Interviewer: The target is a bacterial acetylglutamate kinase: MTPLTVIKIGGNVIDNPAALSQFLTAFAKLPGAKILVHGGGKIATQVAEKLGVQTTMIEGRRITDQPMLDVVTMVYGGLVNKQIVAKLQTLEVNAIGLTGADAGTVLAQKRPVTAIDYGFVGDIIDVDSGRIQAMLMQGLTPVYAPLTYDQTGSLLNTNADTMASTIAVDMTQRNAVTLVYCFEKKGVLTDPDDNDSVIAELTPKLYAEYKAAGTINKGMIPKLDNAFAALQNGVAKVIICHADEVGAAVSQQGAGTVLSQ

The starting nanobody, numbered sequentially along its chain, is: AVQLQASGGGFVQPGGSLRLSCAASGFTFSSYGMGWFRQAPGKEREFVSSIRALGGSTNYADSVKGRFTISRDNSKNTVYLQMNSLRAEDTATYYCAKREVEYGLPLAYYWGQGTQVTVSS

Designer: All structures and outcomes here are computed predictions, with no experiment behind them.

Interviewer: Would changing the binder's Ala53 to Leu give me a better binder?

Designer: Yes, it is predicted to be better. Ala53, in CDR2, only grazes the target's Asp126. Leucine rests against that residue and also reaches the target's Leu107 and Gln151, so the larger side chain probably fills space that alanine leaves empty. This design becomes the parent, on which further substitutions are made.

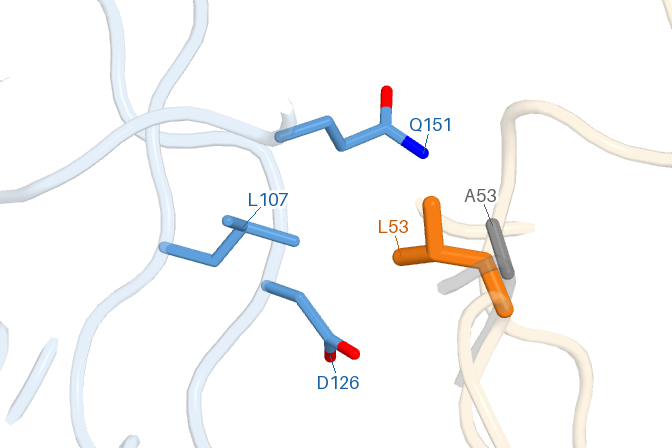
Binder Ala53 to Leu, with the old side chain gray, the new one orange, and target Leu107, Asp126 and Gln151 blue. Dashes in these pictures mark polar contacts in a single prediction; a bond that most other predictions lack is treated as absent in the text.

Interviewer: Is Arg52 to Lys, next door in CDR2, likely to hurt the interaction?

Designer: No, predicted binding stays about the same. Arginine forms salt bridges with the target's Asp126 and Asp128 and a hydrogen bond to the backbone of its Gly104. Lysine keeps the Asp128 and Gly104 links but loses Asp126, which gains a backbone hydrogen bond with binder Leu53. These changes may offset each other. The parent keeps arginine.

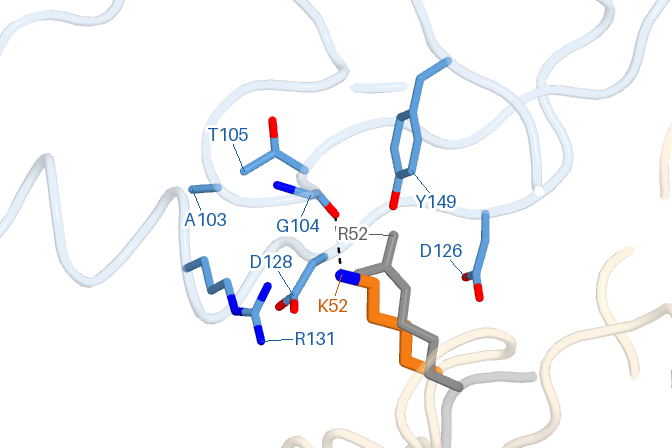
Binder Arg52 to Lys, near target Gly104, Asp126, Asp128 and Arg131.

Interviewer: How does Ser31 to Ala, in CDR1, look for binding?

Designer: Unremarkable, with modelled binding essentially unchanged. Serine only brushes the target's Ile125, and alanine makes no lasting contact, which suggests that the hydroxyl contributes little. Binder Leu107 also loses its contact with target Ile124, at no evident cost. The substitution is not kept.

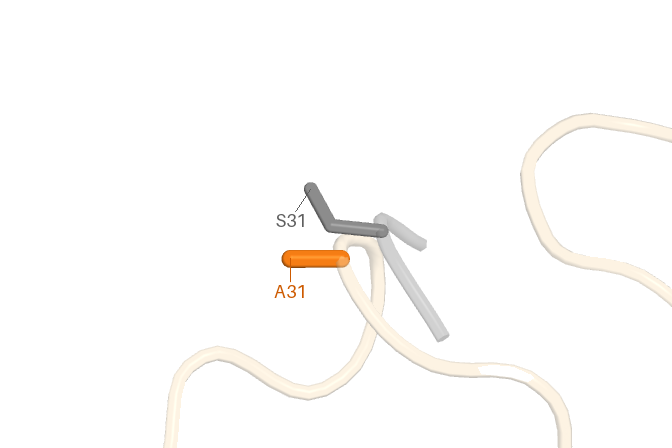
Binder Ser31 to Ala, with no target residue close enough to be drawn.

Interviewer: How would binding shift if the binder took on Arg52 to Asp?

Designer: It is expected to weaken greatly. Arginine pairs with the target's Asp126 and Asp128, whereas the aspartate design has no reliable placement on the target. A negative charge beside those acidic residues would plausibly be repelled. The parent stands.

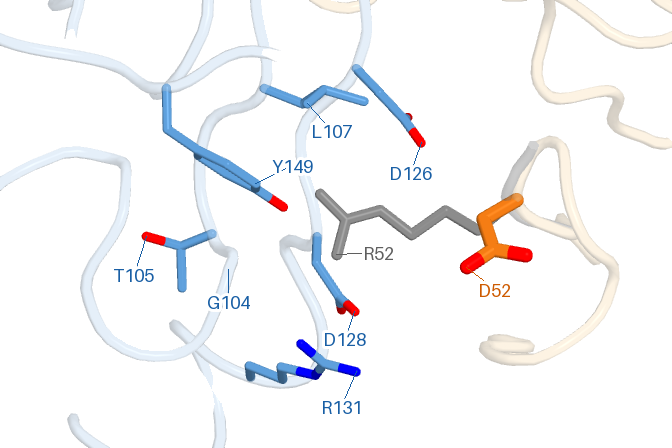
Binder Arg52 to Asp, laid onto the parent's pose near target Asp126, Asp128 and Arg131.

Interviewer: Would I get a better binder with Leu107 to His, in CDR3?

Designer: No, a far worse one is predicted. The binder's leucine nestles against target Ile124, Ile125, Asp126 and Thr166, with a backbone hydrogen bond to Thr166. With histidine, no convincing complex emerges. A flat, polar ring probably suits this spot poorly compared with a branched hydrocarbon, so leucine stays.

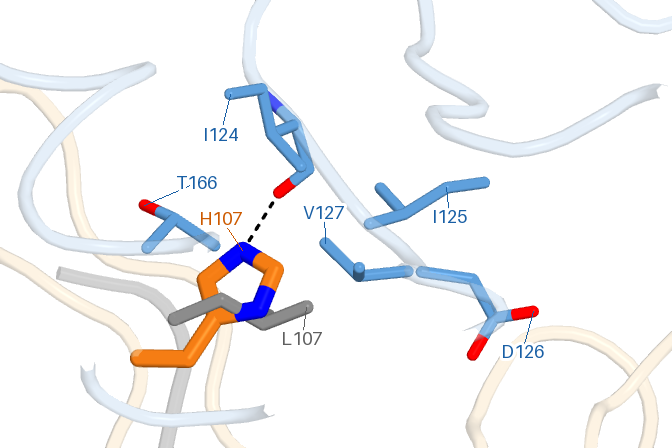
Binder Leu107 to His, among target Ile124, Ile125, Asp126, Val127 and Thr166.

Interviewer: Is the binder's Pro106 to Asp likely to harm the interaction?

Designer: Yes, severely, according to the prediction. This CDR3 proline lies against the target's helices at Ser165, Val169, Asn226, Ala229 and Ala230. The aspartate design finds no dependable binding position. I infer that burying a charge on this largely nonpolar patch is costly, and the loop may also miss proline's rigidity. Proline is retained.

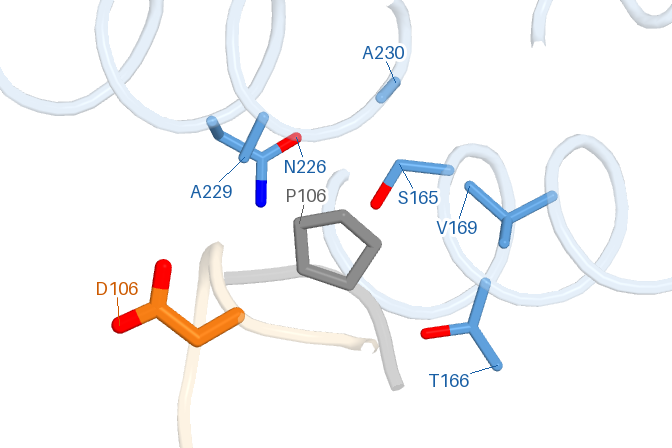
Binder Pro106 to Asp, overlaid on the parent's pose beside target Val169, Asn226, Ala229 and Ala230.

Interviewer: What is the outlook for Tyr103 to Asn, in CDR3?

Designer: Poor; computed binding deteriorates sharply. Tyrosine hydrogen bonds to the target's Arg61 and leans on its Arg111. With asparagine, the binder's placement is too uncertain to assign contacts. The side chain may be too short to reach Arg111, though that is an inference. The parent is unchanged.

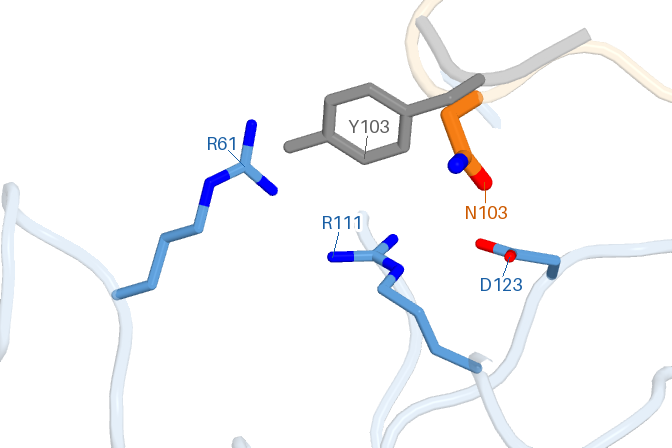
Binder Tyr103 to Asn, with target Arg61, Arg111 and Asp123.

Interviewer: Which way would binding move with Arg99 to Tyr, also in CDR3?

Designer: It is predicted to weaken. Arginine makes salt bridges with the target's Asp126 and Asp170 and hydrogen bonds to the backbone of its Val127. Tyrosine keeps that backbone bond, touches Asp126 and hydrogen bonds to Asp170, but it has no charge. Losing the salt bridges probably outweighs the contacts gained at binder Arg52 and Leu53. Arg99 stays.

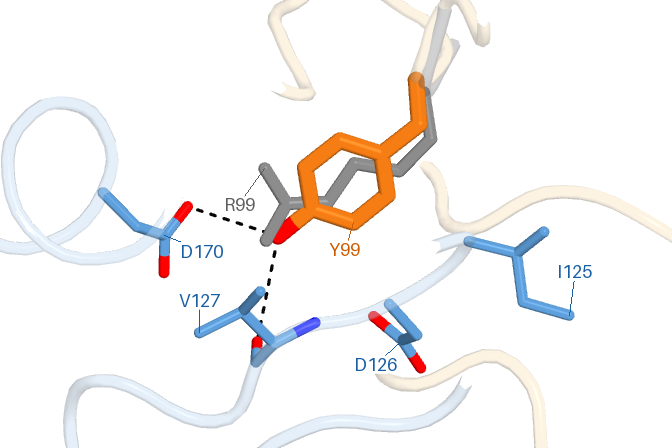
Binder Arg99 to Tyr, with target Ile125, Asp126, Val127 and Asp170.

Interviewer: Would Leu105 to Asn, in the same loop, improve on the parent?

Designer: No, the design is predicted to bind far worse. Leucine sits against the target's Asp225. Asparagine only skims that residue and target Thr162, Thr166, Asn226 and Ala229, while binder Pro106 loses its packing against Asn226. The polar amide seems to seat this stretch of loop less well. The design is set aside.

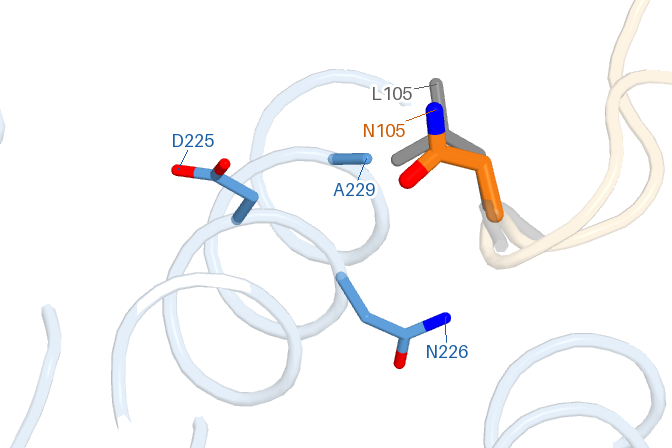
Binder Leu105 to Asn, beside target Asp225, Asn226 and Ala229.

Interviewer: Is the binder's Leu105 to Val likely to hurt?

Designer: Yes, the expected loss is large. Where leucine contacts the target's Asp225, valine yields no trustworthy bound arrangement. Being hydrophobic is apparently not enough: valine is shorter and branches closer to the backbone, which could cost reach or alter the loop's shape. Leucine remains.

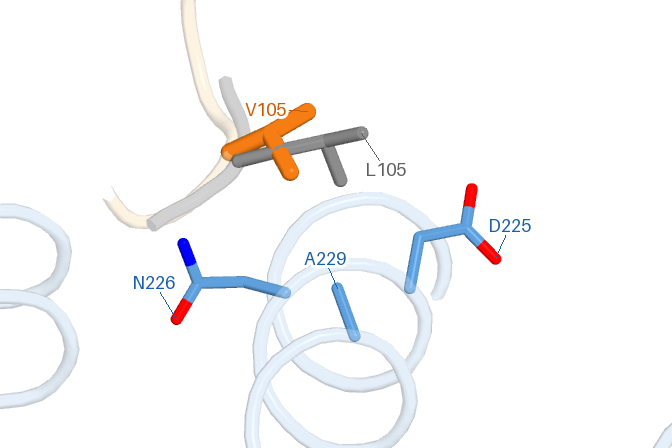
Binder Leu105 to Val, beside target Asp225, Asn226 and Ala229.

Interviewer: How does the binder's Tyr103 to Gln look?

Designer: Promising: predicted binding improves. Glutamine gives up the hydrogen bond to target Arg61 but still rests on target Arg111, so that bond appears dispensable. It is one methylene longer than asparagine, which may be why the two amides fare so differently. The contacts do not explain why it beats tyrosine. This design, with Leu53 and Gln103, is the new parent.

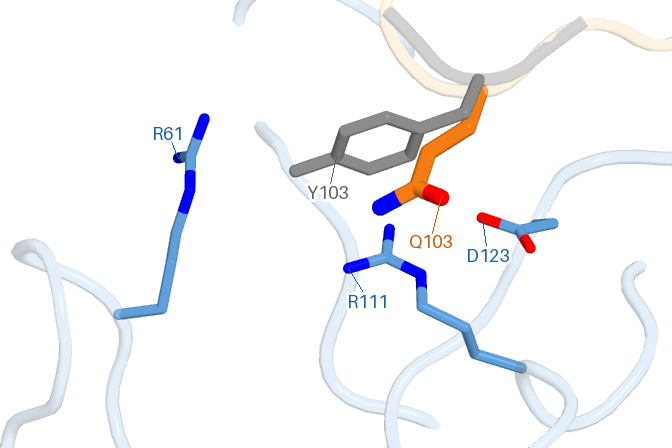
Binder Tyr103 to Gln, with target Arg61, Arg111 and Asp123.

Interviewer: How would binding shift if the binder took on Leu105 to Phe?

Designer: The prediction is for much weaker binding. The parent's leucine still meets target Asp225, but the phenylalanine design cannot be placed with confidence. The ring may be too bulky. Taken with asparagine and valine, this suggests that the position depends on leucine's particular size and shape. The parent holds.

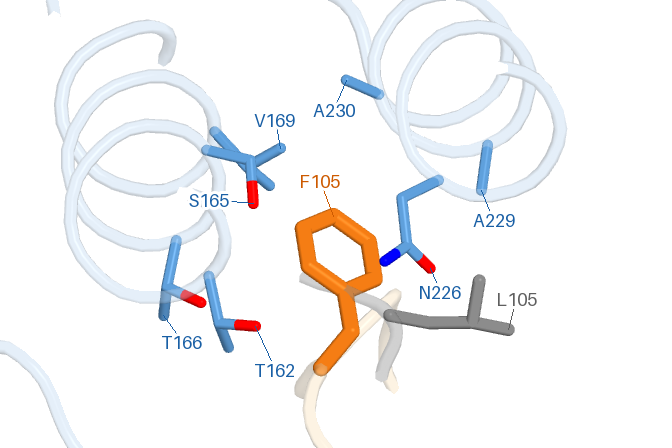
Binder Leu105 to Phe, near target Thr162, Ser165, Thr166, Asn226 and Ala229.

Interviewer: Would ordering Arg52 to Phe, in CDR2, give me a better binder than I have now?

Designer: Yes, a better one by prediction. In this parent, arginine has a salt bridge with target Asp126 and hydrogen bonds to target Gly104 and Tyr149, but it also lies near the target's positive Arg131. Phenylalanine drops those polar links and spreads across target Leu107, Asp126, Val127 and Asp128.

Binder Leu53 gains packing and a backbone hydrogen bond with Asp126, and binder Leu54 meets target Leu107, although binder Tyr60 loses its backbone hydrogen bond to target Arg174. Broader packing and relief from charge repulsion may together explain the gain. This design becomes the parent.

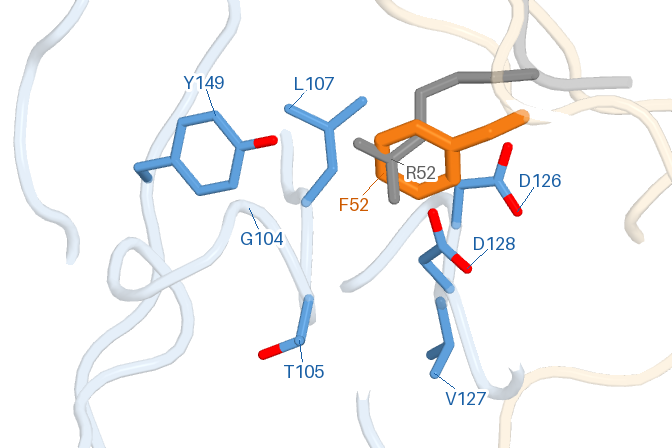
Binder Arg52 to Phe, with target Leu107, Asp126, Val127 and Asp128.

Interviewer: Is Val101 to Tyr, in CDR3, likely to damage the interaction?

Designer: No, it is expected to stay about the same. Valine touches the target's Ile125, whereas tyrosine lies against its Asp123 and hydrogen bonds to it. Binder Tyr60 also regains its bond to target Arg174. It looks like an even trade, and the parent keeps valine.

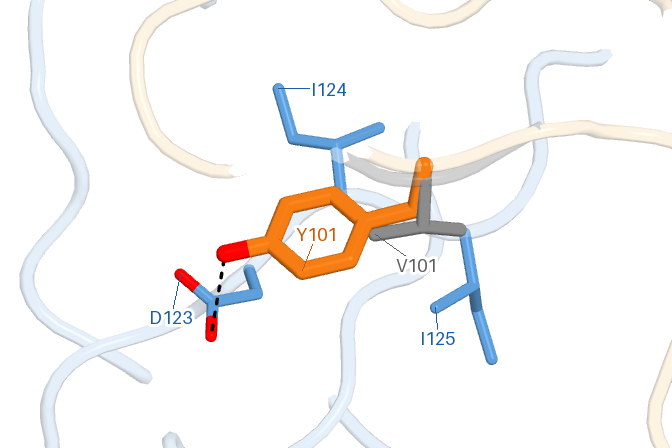
Binder Val101 to Tyr, with target Asp123, Ile124 and Ile125.

Interviewer: What would happen to binding with the binder's Pro106 to Val?

Designer: Modelled binding falls steeply. Of proline's broad footprint on the target's helices, valine keeps only Ala229. Other CDR3 contacts go too: Val101 leaves target Ile125, Gln103 leaves target Arg111, and Gly104 loses its backbone hydrogen bond to target Asn226. New contacts from binder Glu102 to target Asn233 and binder Leu105 to Ala229 do not compensate. Since even a nonpolar replacement fares badly, proline probably shapes the loop as well as filling the patch. It stays.

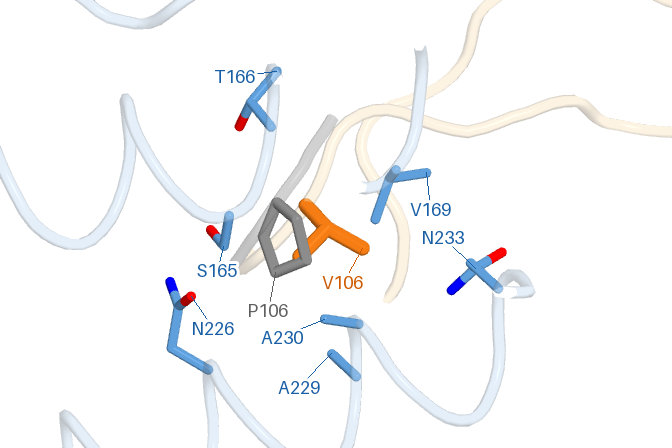
Binder Pro106 to Val, near target Val169, Asn226, Ala229 and Asn233.

Interviewer: Which design comes out best overall?

Designer: The one combining Ala53 to Leu, Tyr103 to Gln and Arg52 to Phe. It is predicted to bind far better than the starting nanobody, with a confidently modelled interface. Its sequence is: AVQLQASGGGFVQPGGSLRLSCAASGFTFSSYGMGWFRQAPGKEREFVSSIFLLGGSTNYADSVKGRFTISRDNSKNTVYLQMNSLRAEDTATYYCAKREVEQGLPLAYYWGQGTQVTVSS

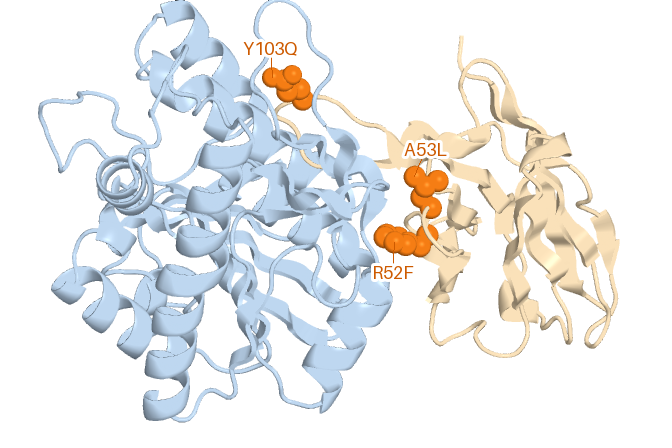
The whole final complex, with the target pale blue, the binder pale orange, and the substituted Phe52, Leu53 and Gln103 as orange spheres.

Interviewer: What does this target want from a binder?

Designer: The predictions favor a closely fitted, nonpolar stretch of CDR3: Leu105 and Pro106 against the target's helices, and Leu107 against target Ile124 through Asp126 and Thr166. They also favor a positive charge at binder position 99, between target Asp126 and Asp170, and glutamine at 103, beside target Arg111. In CDR2, they prefer large hydrophobic side chains at 52 and 53, over target Leu107 and Asp126, even at the price of a salt bridge. Binder positions 31 and 101 tolerate the substitutions tried, without benefit.

On the binder, the predictions argue against an acidic residue at 52, trading the charge at 99 for tyrosine, shortening 103 to asparagine, and disturbing Leu105, Pro106 or Leu107. At 105 and 106, even the nonpolar replacements tried are predicted to bind far worse.